Side-chain swaps at the interface of a nanobody and a Chloroflexota cupin

The starting design is a 126-residue nanobody that sits against a cupin from Chloroflexota, using its third complementarity-determining loop (CDR3) to cover several target strands and their neighbouring loops. The structures and binding effects described here, however plausible, are computed and have not been measured.

Target sequence: MPLDISSVPRPEWTPLAQEGCVNVKGKILLIQDNLTIALLRFEPGGMIPERSADYPTDVVCLEGGGFTGVGNEEGELSPGYKALWPADELHRLWTEDESMVALMIEHYTPGG

Starting nanobody: EVQLVESGGGLVQAGGSLRLFCAASGFKFNDAAMAWLRQAPGKRREWVADISSSGSTNYADSVKDRFTISRDNAKNTVSLQMNSLKPEDTAIYFCARGRNSLFAEGGEDLKFYRYWGQGTQVTVSS

Predicted complex (target, then binder):
């Protein structure tokens, strides 16, 4: 099979689709039928407000640091650590005094 | 299971109007972005319009100001009002569900749409 090098779907940092996000942008790296892999970049005071989705999501902190919550539980997210947002659970992600770079993986149910 | 059923297509003279409907089931419709795609004979499927769960809309340049996408969350339906139709609008029109992703509102990249129906034929005669 020949080597296939191609551009990413959204190579620039762009605002997120979710309404109410503040000081956070995304960069899509890969879209497949069963997943989206993207980077998030938060400024200090950045926020993805509380939401839910019908698919689970992994959030991996790569640089800086922030906080995440699922339901009534919250915790700090530091480089080298990850959190799981279960399907159908309310979740949130934010920064306070630090910036953060995180890897996000959305795991969809395969479609038709 | 996710089902999307399009209707309302037909034959219309250039300059005329049609309204397409899409009945959706098998998912939380109120949380999903929805779109209309189309495929003209001999061409690739292309994005026409999308509507977010909150009602924000986007349109392809070729249909802007002529087509209006709307949704009825009470009936789980998406509609496409098509005015000032041109022969170039002749295509099979598909209703599609978006990924409900933090990163994708929809748009021209069809990978943002997971499911679509069988389609409804729209034919615009000159």
């Amino acid at each position: 099979m020949p080597l296939d090098i191609s551009s990413v779907p959204r190579p620039e940092w762009t605002p997120l689709a979710q309404e109410g996000c503040v000081n956070v942008k995304g960069k899509i790296l890969l879209i497949q039928d069963n997943l989206t892999i993207a980077l998030l970049r938060f400024e200090p005071g950045g926020m993805i407000p509380e939401r839910s989705a019908d698919y689970p999501t992994d959030v991996v902190c790569l640089e800086g640091g922030g906080f995440t919550g699922v339901g009534n539980e919250e915790g700090e997210l530091s480089p080298g650590y990850k959190a799981l947002w279960p399907a159908d659970e309310l979740h949130r992600l934010w920064t306070e005094d630090e910036s953060m770079v995180a890897l996000m993986i959305e795991h969809y149910t395969p479609g038709g | 299971e996710v089902q999307l059923v399009e209707s309302g297509g037909g034959l219309v003279q250039a300059g005329g109007s049609l309204r397409l409907f899409c009945a959706a089931s098998g998912f939380k419709f109120n949380d999903a972005a929805m779109a209309w795609l189309r495929q003209a004979p001999g061409k690739r499927r292309e994005w026409v319009a999308d509507i977010s769960s909150s009602g924000s809309t986007n349109y392809a340049d070729s249909v802007k100001d002529r087509f209006t996408i709307s949704r009825d969350n009470a009936k789980n339906t998406v509609s496409l009002q098509m005015n000032s139709l041109k022969p170039e609008d002749t295509a099979i029109y598909f209703c599609a569900r978006g990924r409900n992703s933090l990163f994708a509102e929809g748009g021209e990249d069809l990978k943002f749409y997971r499911y679509w129906g069988q389609g409804t034929q729209v034919t615009v005669s000159s």

Numbering runs sequentially along each chain and follows no antibody scheme. Binder L102 and F103 rest on a largely hydrophobic surface that includes target L16, I28, A38, L40, I48 and M104. Binder R99, N100, S101 and R114 form hydrogen bonds around it, and binder R97 makes a salt bridge with target D54. Each trial modifies the best design so far, called the parent.

1. The swap A104->G removes a CDR3 methyl group at a position that only grazes target A17. The variant and the parent are predicted to bind about equally, and the parent stays. Glycine keeps the marginal contact, while binder E105 and F112 lose their packing, apparently at little cost.

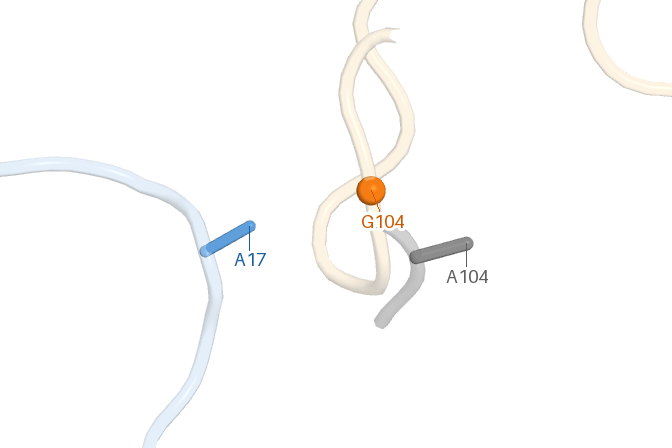
Binder A104->G beside target A17, with the old side chain in gray, the new one in orange and the target in blue. Throughout, dashed lines are the polar contacts of just the one model drawn; the text follows the consensus of the predictions, so the two can differ.

2. L102->S replaces a leucine that lies against target Q18, I48, R51 and M104. The variant is modelled as a roughly equally effective binder and is not kept. Serine retains the backbone bonds to target A17 and E106 and adds hydrogen bonds to Q18, R51 and E106, so polar contacts probably compensate for the lost packing.

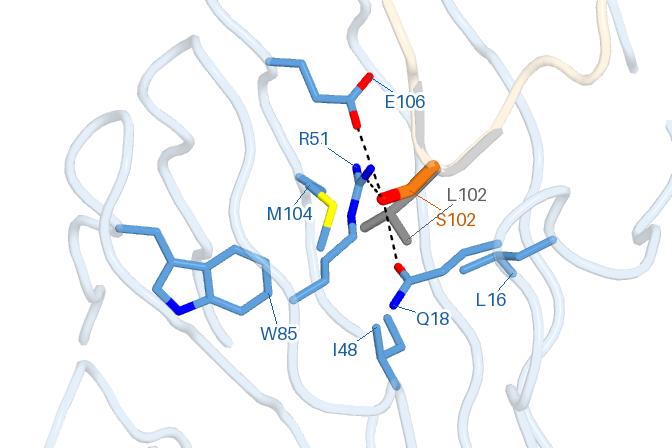
Binder L102->S among target L16, Q18, I48, R51, M104 and E106.

3. S54->G alters a CDR2 serine that brushes target E19. Introduced into the parent, it produces essentially no change in predicted binding and is set aside. Glycine makes no stable contact, suggesting that the serine contributes little.

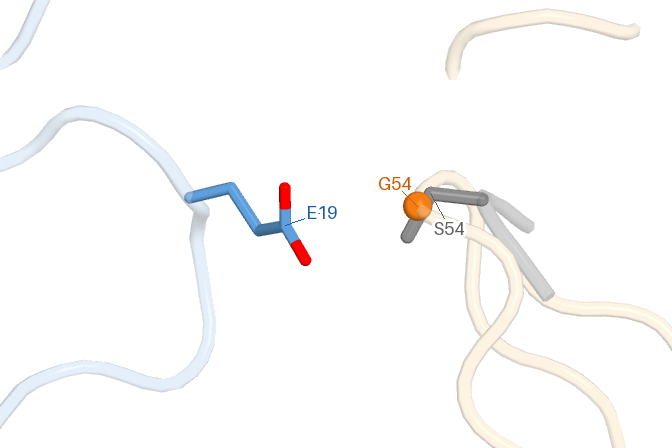
Binder S54->G near target E19.

4. S54->G is now paired with E105->I, which replaces a CDR3 glutamate resting on target A17. Relative to the parent, the pair makes the computed interaction neither clearly stronger nor weaker, and both swaps are dropped. Binder G54 again lacks a partner, while I105 meets target T36. At target D33, binder K111 gains packing and R114 loses a hydrogen bond, changes that may offset each other.

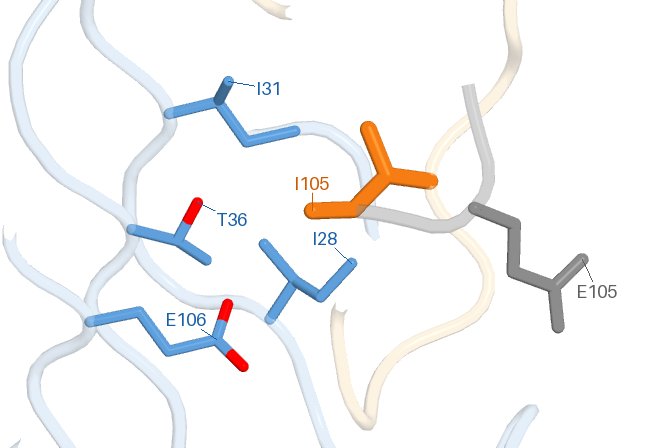
Binder E105->I near target I28, I31, T36 and E106, with the old binder overlaid on the new pose.

5. F112->A removes a CDR3 ring that lies on target I31. Variant and parent are expected to bind much the same, so the parent stands. Alanine has no lasting contact and binder R114 loses its bond to target D33, but binder N100 gains one to the backbone of target S52. The ring seems dispensable in this setting.

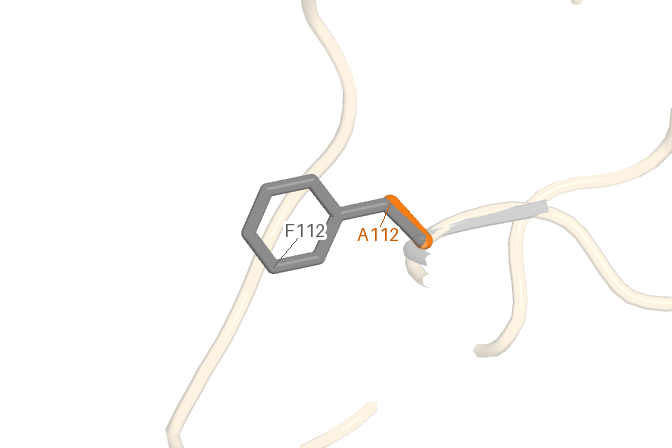
Binder F112->A, with the old binder overlaid on the new pose and no target residue near enough to draw.

6. N100->T changes a CDR3 residue whose backbone hydrogen-bonds to target R51 and Y55. The variant is predicted to be a weaker binder and is discarded. Its placement is too uncertain to assign contacts, so any strain from threonine's branched side chain remains conjecture.

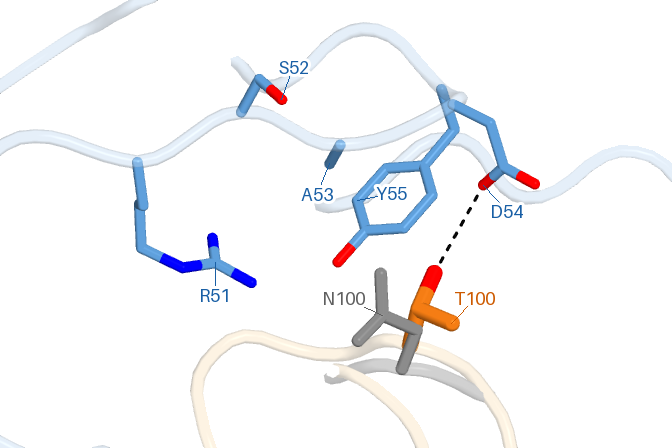
Binder N100->T beside target R51, S52, A53, D54 and Y55.

7. A104->D puts a carboxylate where alanine skims target A17. In the parent, it produces a gain in predicted binding and is carried forward. Aspartate still only skims that residue. Binder N100 gains a bond to the backbone of target S52, but the same bond brings no net benefit in trial 5, so the contacts leave the gain unexplained.

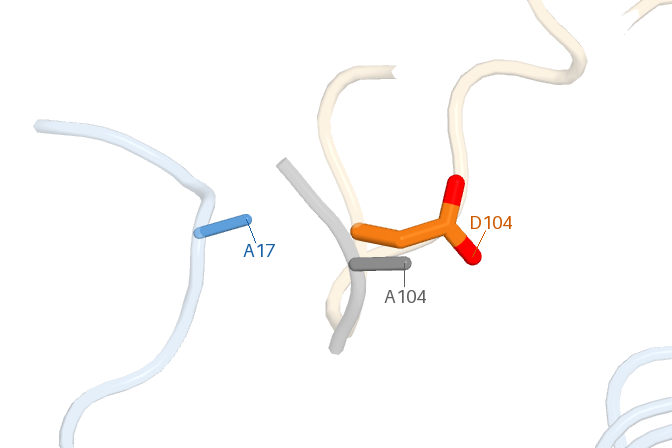
Binder A104->D beside target A17.

8. R99->M replaces a CDR3 arginine that hydrogen-bonds to target T36 and the Q32 backbone and leans on Y108. The swap makes the modelled interaction weaker, and arginine stays. Methionine preserves the packing on target Y108 but cannot donate those hydrogen bonds. Their loss probably outweighs a new bond from the binder F103 backbone to target R10.

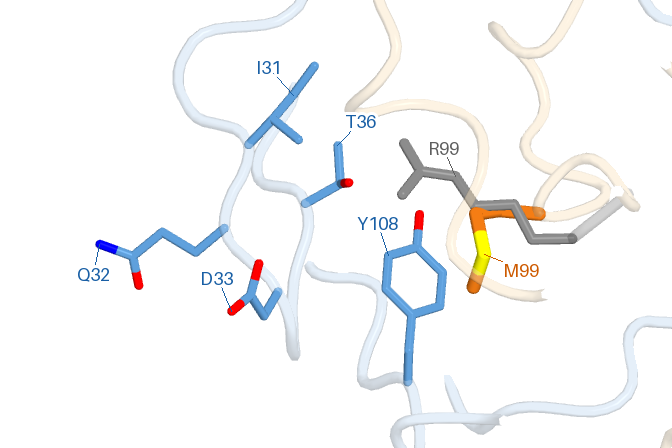
Binder R99->M among target I31, Q32, D33, T36 and Y108.

9. A32->Y and N100->S come together. The CDR1 alanine has no stable contact, while the asparagine bonds to target R51, S52 and Y55. Against the parent, the variant is predicted to bind more tightly, and it becomes the new parent. Binder Y32 lightly touches target A53, D54 and Y55, and binder S100 takes over from S101 in bonding to target E106. Binder D31 now reaches target Q18 and forms a salt bridge with R51, while binder L102 loses contacts with target A17 and Q18. Recruiting CDR1 may explain the gain, but neither swap can be credited alone.

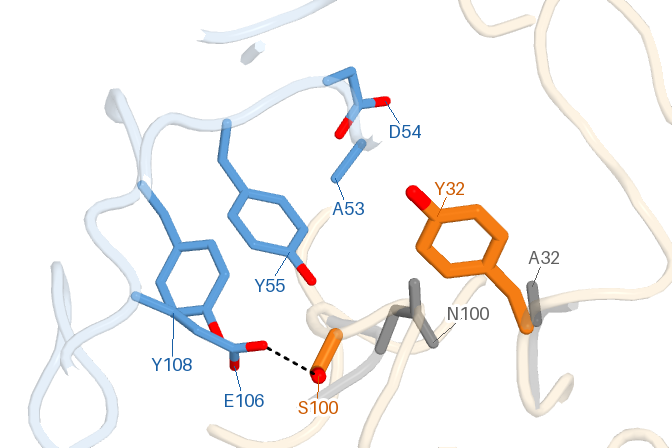
Binder N100->S and A32->Y near target A53, D54, Y55, E106 and Y108, with the old binder overlaid on the new pose.

10. S101->P replaces a CDR3 serine that now bonds to target Q18 and Y55 through its backbone and to R51 and Y55 through its hydroxyl. The variant is computed to be a far weaker binder and is rejected. Proline merely rests on target Y55, and binder F103 loses some packing. With neither a hydroxyl nor an amide hydrogen, and with a restricted backbone, proline probably dismantles the polar network.

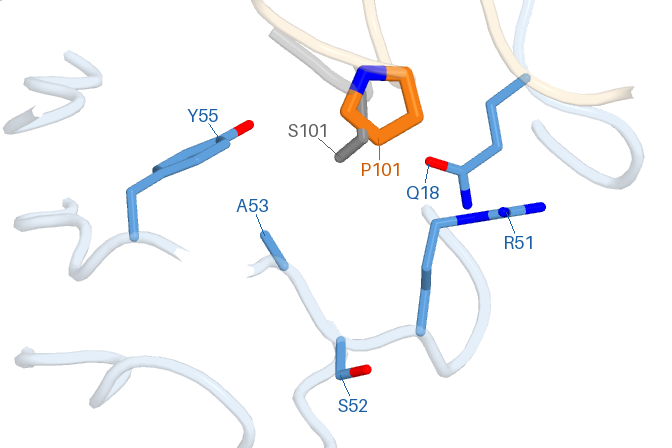
Binder S101->P among target Q18, R51, S52, A53 and Y55.

11. R99->K exchanges the arginine that bonds to target T36 and the Q32 and L35 backbones. It produces no appreciable change in predicted binding, and the parent is retained. Lysine bonds to the backbones of target Q32 and D33 and still lies against Y108. Set beside methionine, this suggests that the site favors a long, positively charged hydrogen-bond donor.

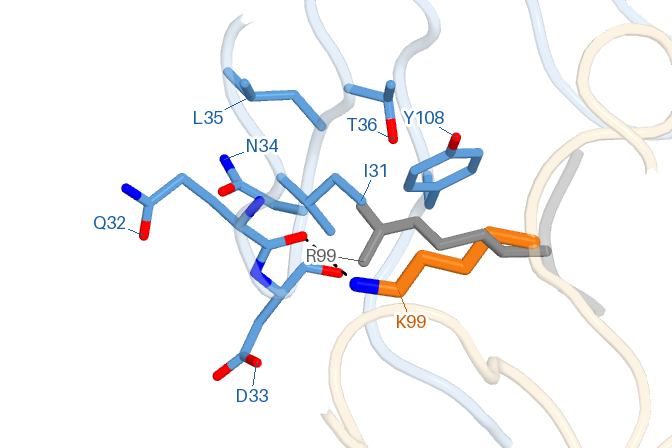
Binder R99->K among target Q32, D33, L35, T36 and Y108.

12. K111->I removes a CDR3 lysine that contacts target I31 and forms a salt bridge with D33. The swap leaves the modelled interaction about as strong as the parent's and is not adopted. Isoleucine sits against target I31 and Q32, so either packing replaces the salt bridge or the bridge is worth little.

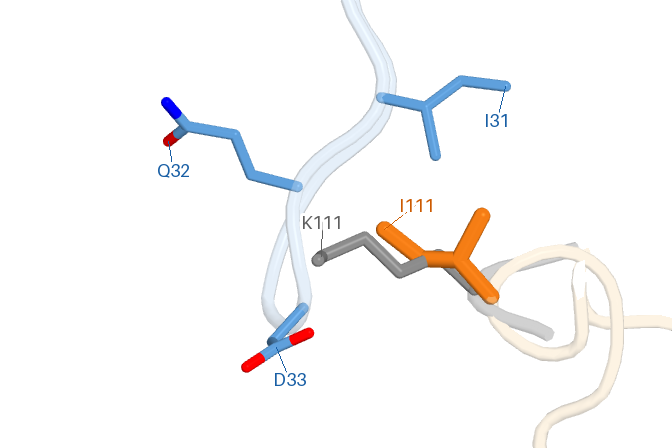
Binder K111->I beside target I31, Q32 and D33.

13. D31->T and R114->E alter a CDR1 aspartate paired with target R51 and a CDR3 arginine lying on target Y108. The variant is expected to bind more weakly than the parent and is dropped. Threonine keeps the backbone bond to target Q18 but loses the salt bridge, and glutamate contacts target G112 in place of Y108. The missing bridge or the added negative charge near target D33 could be responsible, and the trial does not separate them.

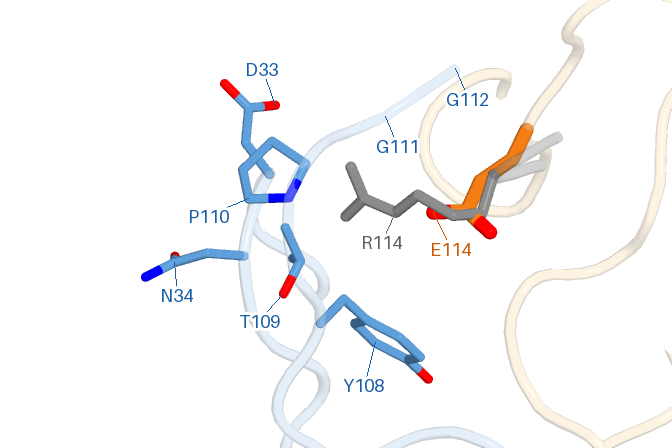
Binder R114->E near target D33, N34, Y108, T109, P110 and G112.

14. S53->N and E105->D change a CDR2 serine grazing target Q18 and a glutamate that now forms a salt bridge with target R10. The variant is a weaker predicted binder, and neither swap is kept. Aspartate preserves that bridge, and asparagine only brushes target A17 and Q18. However, binder D31 loses its links to target Q18 and R51, and binder S101 its bond to target Q18, which suggests that one or both swaps disturb this network.

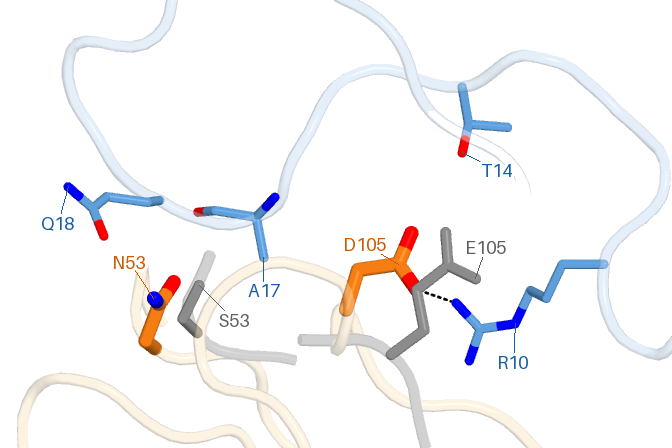
Binder E105->D and S53->N with target R10, T14, A17 and Q18.

15. K111->E reverses the charge of the lysine paired with target D33. Introduced into the parent, it produces little net change in computed binding and is set aside. Glutamate keeps the contact with target I31 without the salt bridge. Binder D31 also loses its bridge, while binder Y32 gains a bond to the target D54 backbone. As with isoleucine, the lysine's charge appears unnecessary.

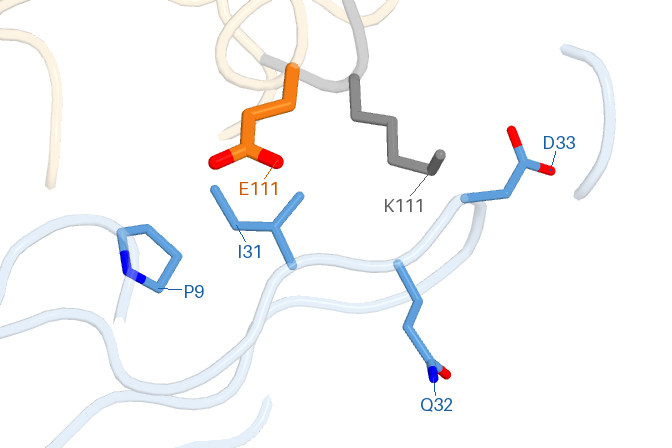
Binder K111->E near target P9, I31, Q32 and D33.

16. S100->F places an aromatic ring where serine hydrogen-bonds to target E106. It makes the predicted interaction much weaker, and serine stays. The ring lies on target I28, I31 and T36, but the hydrogen bond disappears and binder F103 loses contact with target L40 and E106. Nonpolar bulk probably crowds the loop and deprives the target carboxylate of a partner.

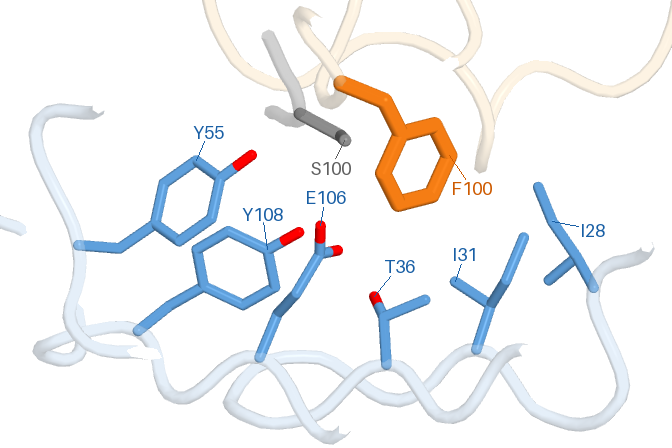
Binder S100->F among target I28, I31, T36, Y55, E106 and Y108.

17. F112->W enlarges a ring that now rests on target R10 and I31. The variant is modelled to bind more tightly than the parent and replaces it. Tryptophan keeps both contacts and extends to target I28, although binder F103 and K111 lose some packing. Since alanine is tolerated in an earlier parent, the gain plausibly comes from the indole covering surface that phenylalanine does not reach.

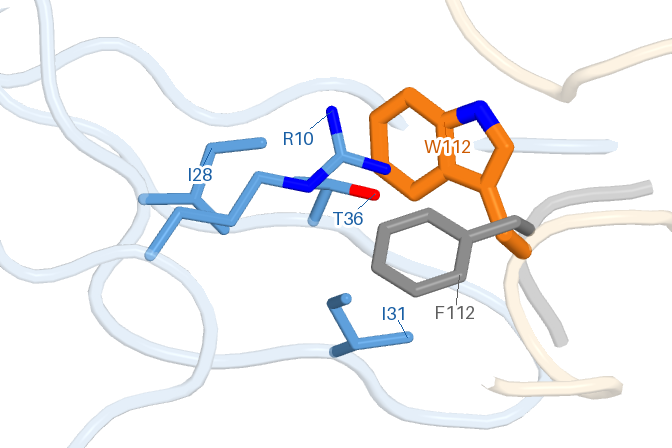
Binder F112->W with target R10, I28, I31 and T36.

18. K111->H replaces a lysine that now only skirts target I31 and D33. The variant is predicted to be a weaker binder and is not kept. Histidine makes the same faint contacts, which do not explain the loss.

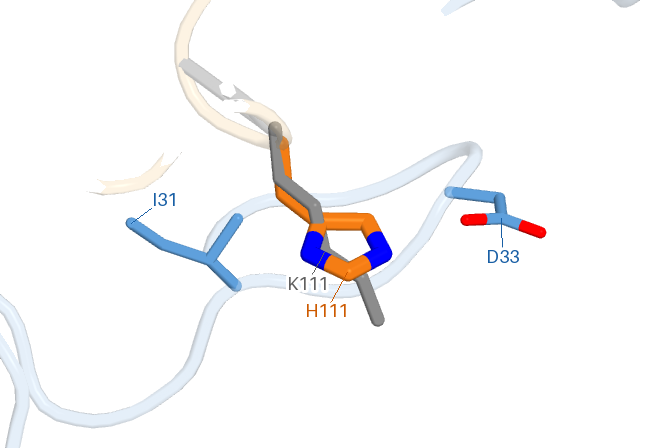
Binder K111->H beside target I31 and D33.

19. S101->P is tried in the parent carrying W112, where the serine bonds to target Q18, R51 and Y55. It produces a large loss in computed binding and is rejected. Proline again just lies on target Y55, and binder D31 and Y32 lose their hydrogen bonds to target Q18 and D54, so the disruption seems to spread into CDR1.

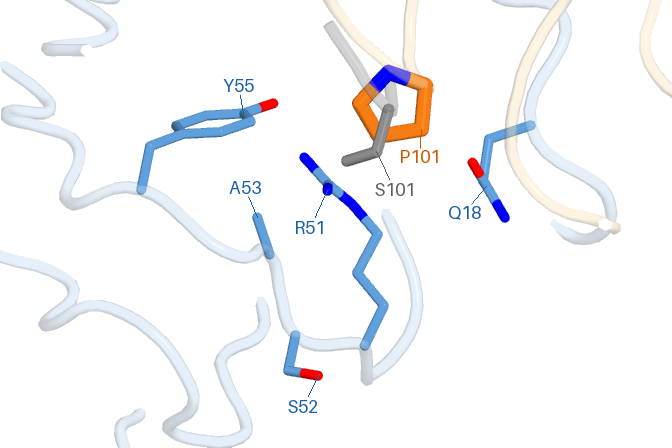
Binder S101->P with target Q18, R51, S52, A53 and Y55.

The best design overall comes from trial 17. It carries A32->Y, N100->S, A104->D and F112->W and is predicted to bind far better than the starting design, with a confidently modelled interface.

Final nanobody: EVQLVESGGGLVQAGGSLRLFCAASGFKFNDYAMAWLRQAPGKRREWVADISSSGSTNYADSVKDRFTISRDNAKNTVSLQMNSLKPEDTAIYFCARGRSSLFDEGGEDLKWYRYWGQGTQVTVSS

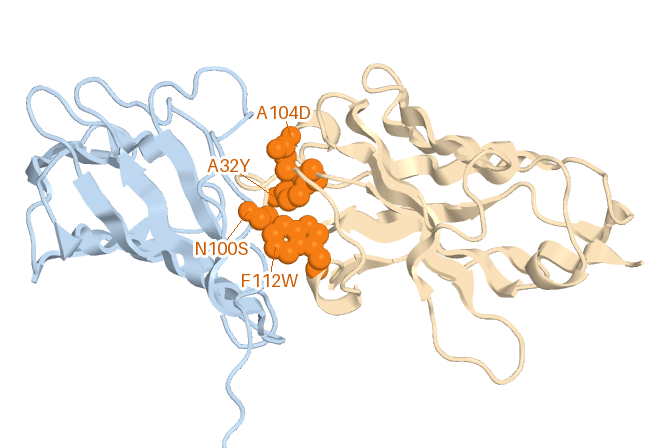
The final complex, with the target in pale blue, the binder in pale orange and the side chains that differ from the start as orange spheres.

The predictions favor a CDR3 that combines hydrogen bonds with hydrophobic packing. Binder position 99 suits arginine or lysine, which can reach the target backbone around Q32. Serines at binder positions 100 and 101 fit the polar cluster of target Q18, R51, Y55 and E106. Binder F103, never varied, covers target L16, G26, I28 and A38, while binder position 102 accepts leucine or serine in the starting design. Tryptophan is preferred at binder position 112, spanning target R10, I28 and I31, and aspartate at binder position 104, for reasons that remain unclear. Binder D31 pairs with target R51, and binder Y32 and R97 with target D54, although their individual contributions are not isolated.

The predictions argue most strongly against proline at binder position 101 and phenylalanine at 100. They also disfavor threonine at 100, methionine at 99 and histidine at the otherwise tolerant 111, along with the pairs D31->T with R114->E and S53->N with E105->D. Overall, they favor added hydrophobic contact where it leaves the hydrogen bonds of binder residues 99 to 101 intact.